Q: A tryptophan sits in a loop of this site on ubiquitin-conjugating enzyme E2 6. What does a 68-residue minibinder need in order to fit the surface around it?

The target sequence: MATKSAYKRLTKEYLAIQKNPPPFITAKPLENNILEWHYVIRGPPDSPYAGGEYYGRLNFPAEYPFKPPSIRMTTPSGRFQPDTRLCLTMSDFHPSLWNPSWSVATILNGLLSFMVGDEATTGSIKTSTAEKRIYAARSHLWNLNHYKFRGKLK

The starting binder: KQALKYQVRLLKYALEFAKKKKTKDSHNSLILFFKYFKARVEKTGVKLSKKEKRIYNASEKYVKKLLQ

A model of the two together, with the target as the first chain:
Amino acid sequence: MATKSAYKRLTKEYLAIQKNPPPFITAKPLENNILEWHYVIRGPPDSPYAGGEYYGRLNFPAEYPFKPPSIRMTTPSGRFQPDTRLCLTMSDFHPSLWNPSWSVATILNGLLSFMVGDEATTGSIKTSTAEKRIYAARSHLWNLNHYKFRGKLK
Amino acid sequence: KQALKYQVRLLKYALEFAKKKKTKDSHNSLILFFKYFKARVEKTGVKLSKKEKRIYNASEKYVKKLLQ
């Protein structure tokens, strides 16, 4: 159950994303839970993820925006262990570095930036570029067979 | 395996988006991208190509403007 302040902030962020969608990123809260968001990241061109679609979720704490959300990527990518909580540098290494003015769009842009790099963190895995390209090619069929994500981002 | 070139491409996209939309979110995203990219370049000592350096310098200039 969202607090009034978290609800107001996340509703405002959803409207902002709809008005100015960031490149490679789509995100939407559940209709019945503003604290749970589902996203898709599209693999950028000239990366091993090109052509891939990577679904995941954000779970916001009641203290949002003063504490960051948890972040998971469900679609196999070769970069992250599927459905495992990810420790992003800006949120998990240094909580004092969290900036309450950072939005869902900023958080997901940070995730994308980390994804295309090669740094290790809790939840990451090591695979070859060739393996990542195979995951990218297979991601659409994988996502299509996982009806939960298909319905949540239309 | 050159993760740097992928990150430079994303930095270019983030810069162009920030210049076009001029929203608080787009500016914060660019600032964050550049902060981590700069730190990585400094940590690794990697040499940027001429094209990559132009993107780096343009991003740095714009980020400095945003932080004034």

A: That tryptophan, the target's W102, meets L32 on the binder's second helix. The binder's first helix lays F17 against the target's P21, P22 and P23, and sets L10 among the target's F24, P44, L112 and V116. All structures here are computed, and each change in binding is a prediction model's judgment of the interface, not a measurement.

Q: In the binder's second helix, Y36 rests on the target's T89 and M90. Is Y36L expected to keep, gain or lose binding?

A: It is likely to gain a great deal, and this mutant becomes the parent, the design that further edits are made on and compared with. L36 only grazes those two residues, but elsewhere the binder's Q7 gains a hydrogen bond to the target's S113 backbone, its K21 gains one to the target's N20, and its L32 reaches the target's T106. Removing the bulky ring may let both helices settle better.

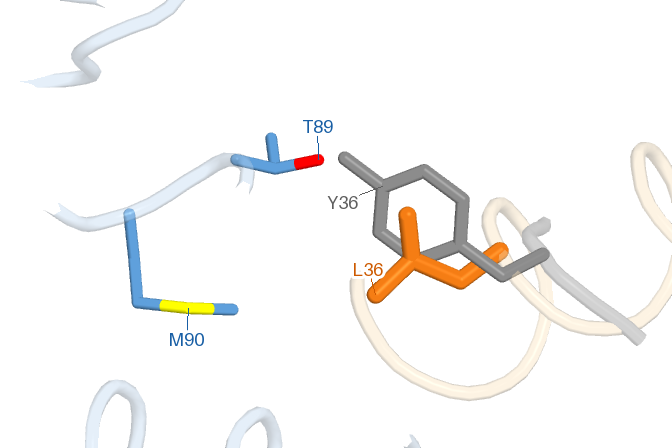
Y36L beside the target's T89 and M90, with the old side chain gray, the new one orange and target residues blue. Each close-up shows one of several predicted models, with close polar atoms joined by dashes; a bond that most other predictions lack is treated as absent in the text.

Q: In the first helix, Y6 lies against the target's D46, S47, P48 and V116. How should Y6F rank against the parent?

A: Far below it, by prediction. F6 touches the same residues, while the binder's F17 loses the target's P21. The hydroxyl may suit the polar edge of this patch, though the contacts do not explain so large a drop.

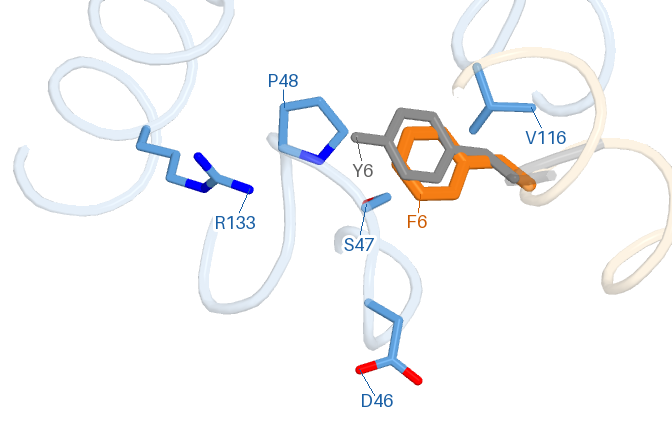
Y6F with the target's D46, S47, P48 and V116.

Q: The binder's K21 leans on the target's N20 and hydrogen-bonds to it. Is K21Y worse at binding than the parent?

A: Yes, it is predicted to be much worse. Y21 still lies against N20, but the hydrogen bond is gone. A flexible lysine can probably bring its amine to that amide in a way that a rigid ring cannot manage with its hydroxyl.

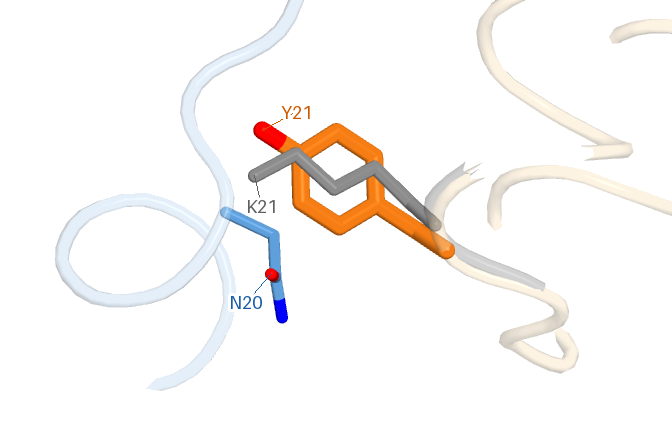
K21Y next to the target's N20.

Q: Q7, in the first helix, bonds to the target's S113 backbone and touches its V116 and G117. Should Q7F keep, gain or lose binding?

A: It is likely to lose heavily. The model cannot place this mutant on the target with confidence, so there are no new contacts to read. Phenylalanine adds bulk and has no side-chain donor for a backbone carbonyl, and either could be responsible.

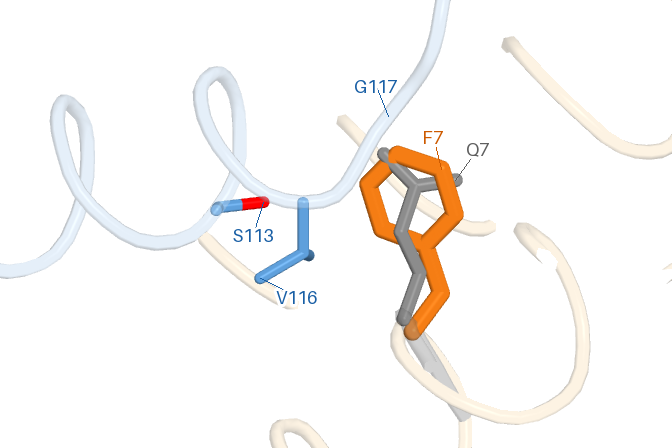
Q7F with the target's S113, V116 and G117.

Q: Farther along that helix, F17 covers the target's P21, P22 and P23. Where does F17I rank?

A: Far below the parent in predicted binding, and with no reliable placement. Proline rings stack well on aromatic faces, so a shorter, branched isoleucine plausibly lacks the flat surface this loop favors.

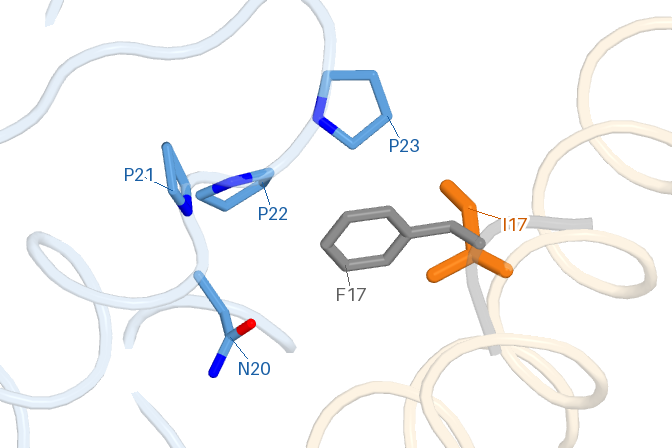
F17I at the target's loop from N20 to P23.

Q: S29, in the second helix, hydrogen-bonds to the target's T106 and N109. Does S29Y bind worse than the parent?

A: Yes, far worse in the prediction, and its position on the target is uncertain. Serine can bond where two helices approach closely, and tyrosine probably has no room there.

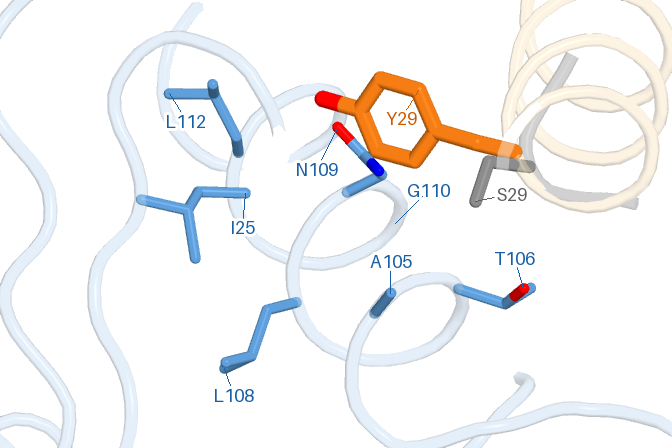
S29Y laid onto the earlier design's pose, with the target's A105, T106, N109 and G110.

Q: One turn on, the binder's F33 touches the target's S113. Is F33Y expected to hold, gain or lose binding?

A: A large loss is likely, even though Y33 keeps that contact and hydrogen-bonds to both the side chain and backbone of the target's N109. The contacts alone do not explain it. Perhaps fitting in the hydroxyl and stripping it of water costs more than those bonds return.

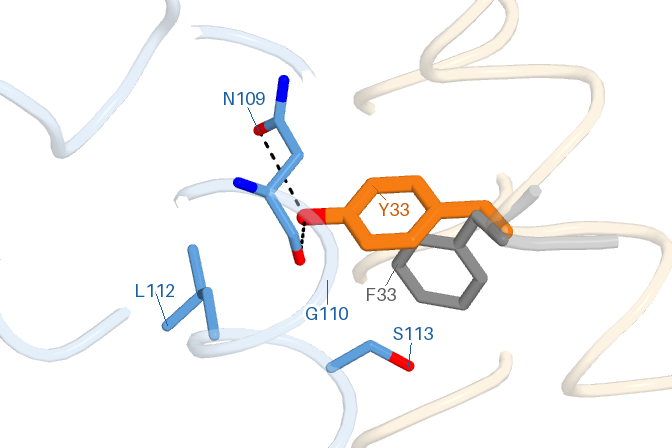
F33Y with the target's N109, G110, L112 and S113.

Q: Early in the first helix, A3 sits against the target's G117 and D118. How does A3G compare with the parent?

A: It ranks above it in predicted binding, so Y36L+A3G is now the parent. G3 hydrogen-bonds through its backbone to D118, and the binder's F17 picks up the target's N20. Glycine usually costs a helix some stability, but losing the methyl group seems to let the backbone come closer.

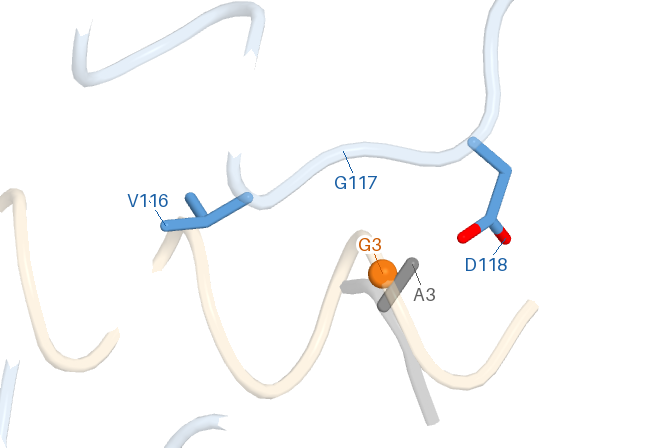
A3G beside the target's V116, G117 and D118.

Q: K1, at the binder's tip, only brushes the target's D118. Is K1N worse than the parent?

A: No, it is predicted to be about equivalent, and the parent keeps K1. N1 is just as loosely in touch with D118, which suggests that this position contributes little.

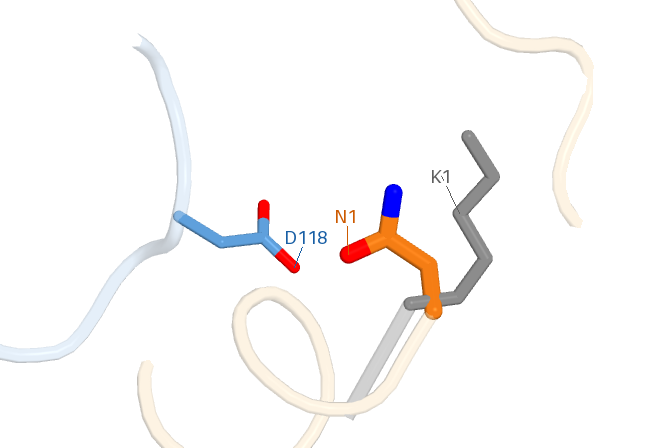
K1N near the target's D118.

Q: R9, in the first helix, rests against the target's D46. Does R9M keep, gain or lose binding?

A: It is likely to lose binding. M9 finds no lasting partner on the target. Arginine forms a salt bridge with D46 in the starting design, so its positive charge probably helps near that acidic residue.

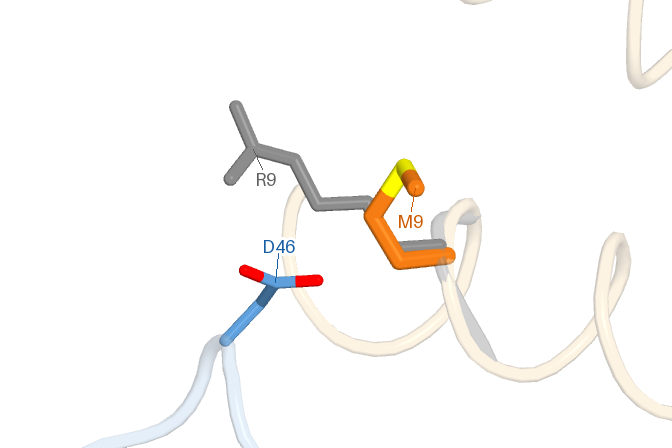
R9M near the target's D46.

Q: The binder's Q7 still bonds to the target's S113 backbone and meets its V116 and G117. How should Q7Y be ranked?

A: Far below the parent, according to the model, which again finds no dependable placement. A hydroxyl does not rescue the ring, so the likely need here is glutamine's slim shape together with its amide.

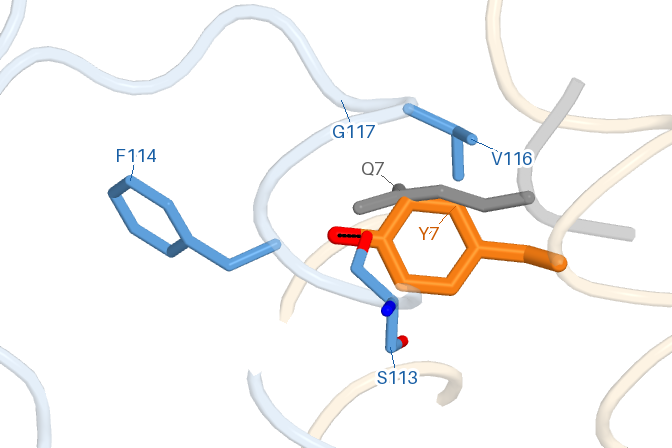
Q7Y with the target's S113, F114, V116 and G117.

Q: The binder's Y6 still spans the target's D46, S47, P48 and V116. Is Y6E worse than the parent?

A: Yes, the predicted loss is large. E6 keeps the other contacts but loses D46, and the binder's G3 loses its bond to the target's D118. Repulsion from D46 is plausible for glutamate. Taken with Y6F, this suggests that both the ring and the hydroxyl matter.

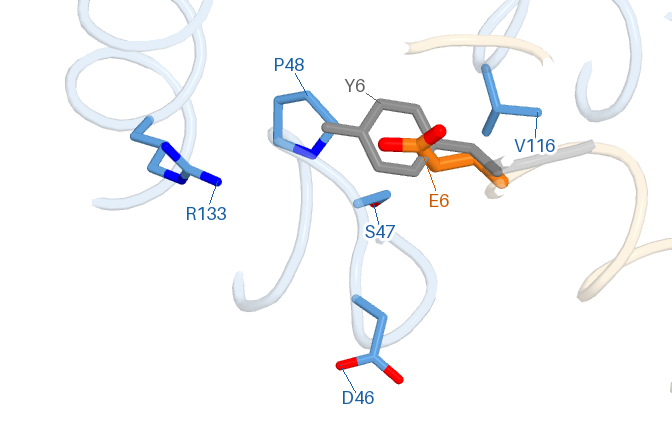
Y6E with the target's D46, S47, P48 and V116.

Q: Back in the second helix, F33 lies on the target's S113. Is F33L expected to keep, gain or lose binding?

A: It is likely to gain, making Y36L+A3G+F33L the parent. L33 sits against the target's N109 instead. The binder's S29 adds a backbone hydrogen bond to the target's T106 and its R40 bonds to S113, although its Q7 loses the target's V116. A smaller nonpolar side chain may let the helices fit more closely, which would also agree with the F33Y result.

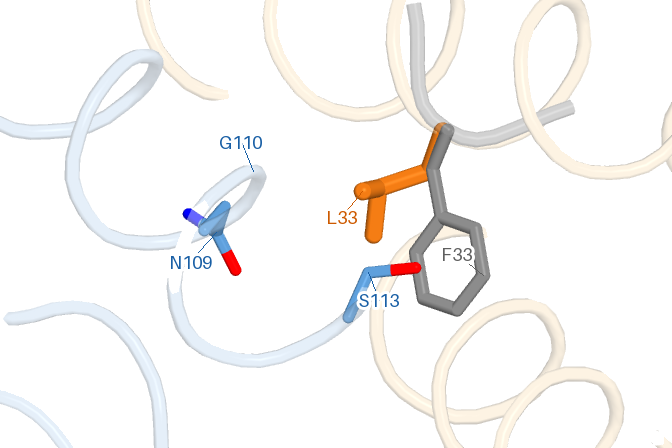
F33L with the target's N109, G110 and S113.

Q: Near the start of that helix, D25 hydrogen-bonds to the target's S103 and touches its A105. Where does D25T stand?

A: About level with the parent in predicted binding, and it is not carried forward. T25 only skims the target's S103, A105 and T106, while the binder's S29 loses its backbone bond to T106 and its bond to the target's N109. The contacts do not show why these losses cost so little.

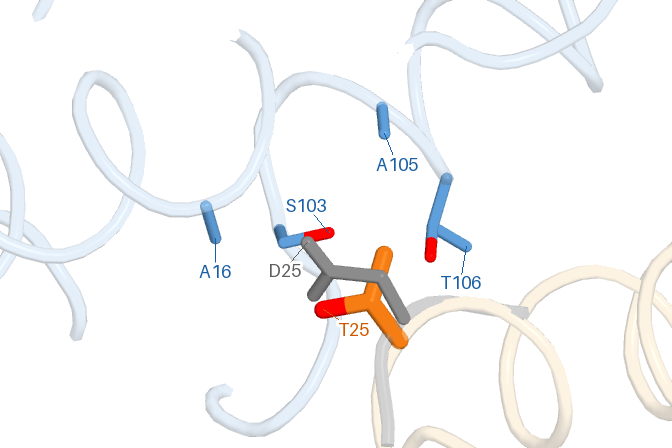
D25T with the target's S103, A105 and T106.

Q: The binder's F17 now covers the target's loop from N20 to P23. Is F17W worse at binding?

A: No, it is predicted to be roughly equivalent, so F17 stays. W17 keeps the prolines and hydrogen-bonds to the target's P21 backbone, while the binder's S29 loses its backbone bond to the target's T106 and its R40 loses the bond to the target's S113. Set beside F17I, this points to an aromatic face as the main requirement.

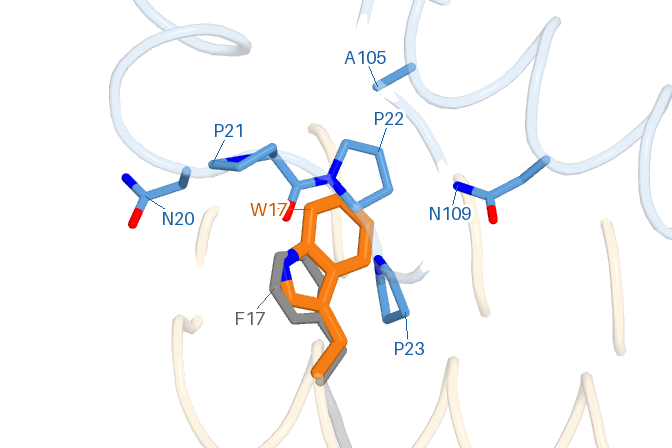
F17W with the target's N20, P21, P22 and P23.

Q: Y13, in the first helix, lies against the target's F24. Should Y13R keep, gain or lose binding?

A: A loss is likely. R13 still touches F24, and the binder's R9 regains the target's D46. However, the binder's F17 slips off the target's P21, and the same S29 and R40 bonds disappear as with F17W. Since that mutant tolerates their loss, the likelier cause is that a charged chain suits F24 less well than a ring does.

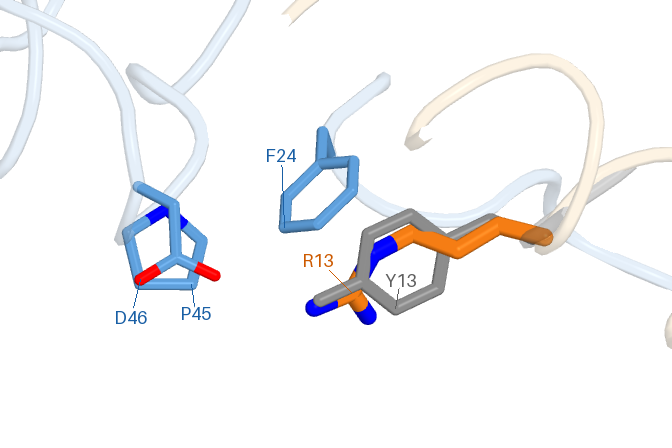
Y13R with the target's F24, P45 and D46.

Q: The binder's L33 rests on the target's N109. How should L33Y rank against the parent?

A: Far below it in the prediction. Y33 shifts to the target's S113, the binder's L10 and R40 lose their hold on that residue, and its S29 loses the backbone bond to the target's T106. Tyrosine fares badly here in both backgrounds, plausibly because it wedges the helices apart.

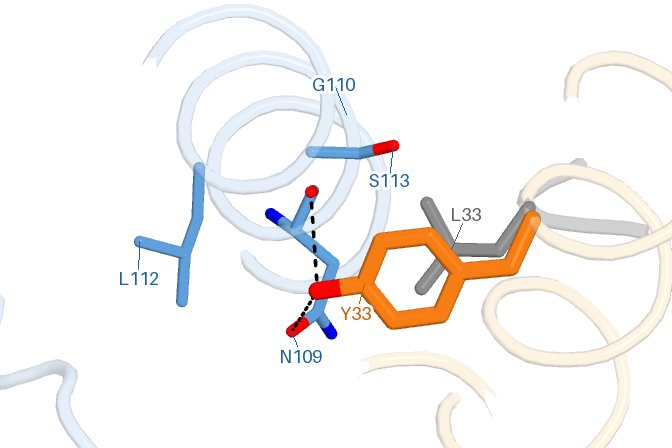
L33Y with the target's N109, G110, L112 and S113.

Q: Which design comes out best overall?

A: Y36L+A3G+F33L, which is predicted to bind far better than the start and has a confidently modelled interface.

Its sequence: KQGLKYQVRLLKYALEFAKKKKTKDSHNSLILLFKLFKARVEKTGVKLSKKEKRIYNASEKYVKKLLQ

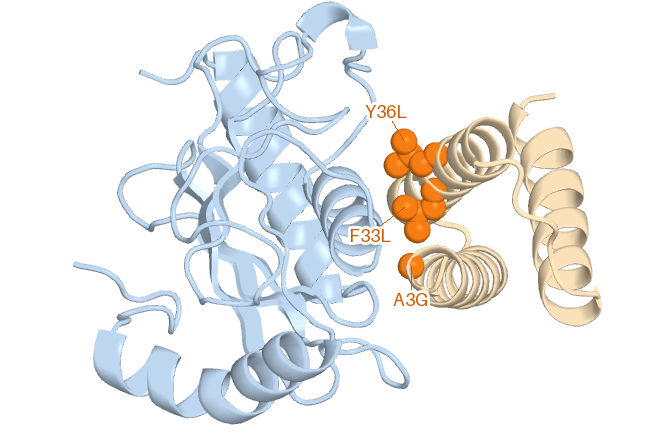
The whole final complex, with the target pale blue, the binder pale orange and the side chains that differ from the start as orange spheres.

Q: What does this target want from a binder, then?

A: On the binder's first helix, the predictions favor glycine at 3, whose backbone reaches the target's D118, tyrosine at 6 over the target's D46 to P48, and glutamine at 7 for the target's S113 backbone. They favor aromatic rings at 13 and 17, against the target's F24 and its proline run, along with arginine at 9 near the target's D46 and lysine at 21 for its N20.

On the second helix, they favor a small serine at 29 for the target's T106 and N109, and leucine over the aromatic residues tried at 33 and 36. The binder's L10 and L32 supply nonpolar packing, its N28 bonds to the target's S101 backbone, and its R40 forms a salt bridge with the target's E119, though no edit tests these four. Binder positions 1 and 25 tolerate the edits tried.

The predictions argue against rings at binder positions 7, 21 and 29, tyrosine at 33, phenylalanine or glutamate at 6, and giving up the charge at 9 or the ring at 13 or 17. Each retained edit makes a side chain smaller, so the favored approach is to trim bulk where it seems to hold the proteins apart, while keeping the rings that cover the target's proline-rich loops.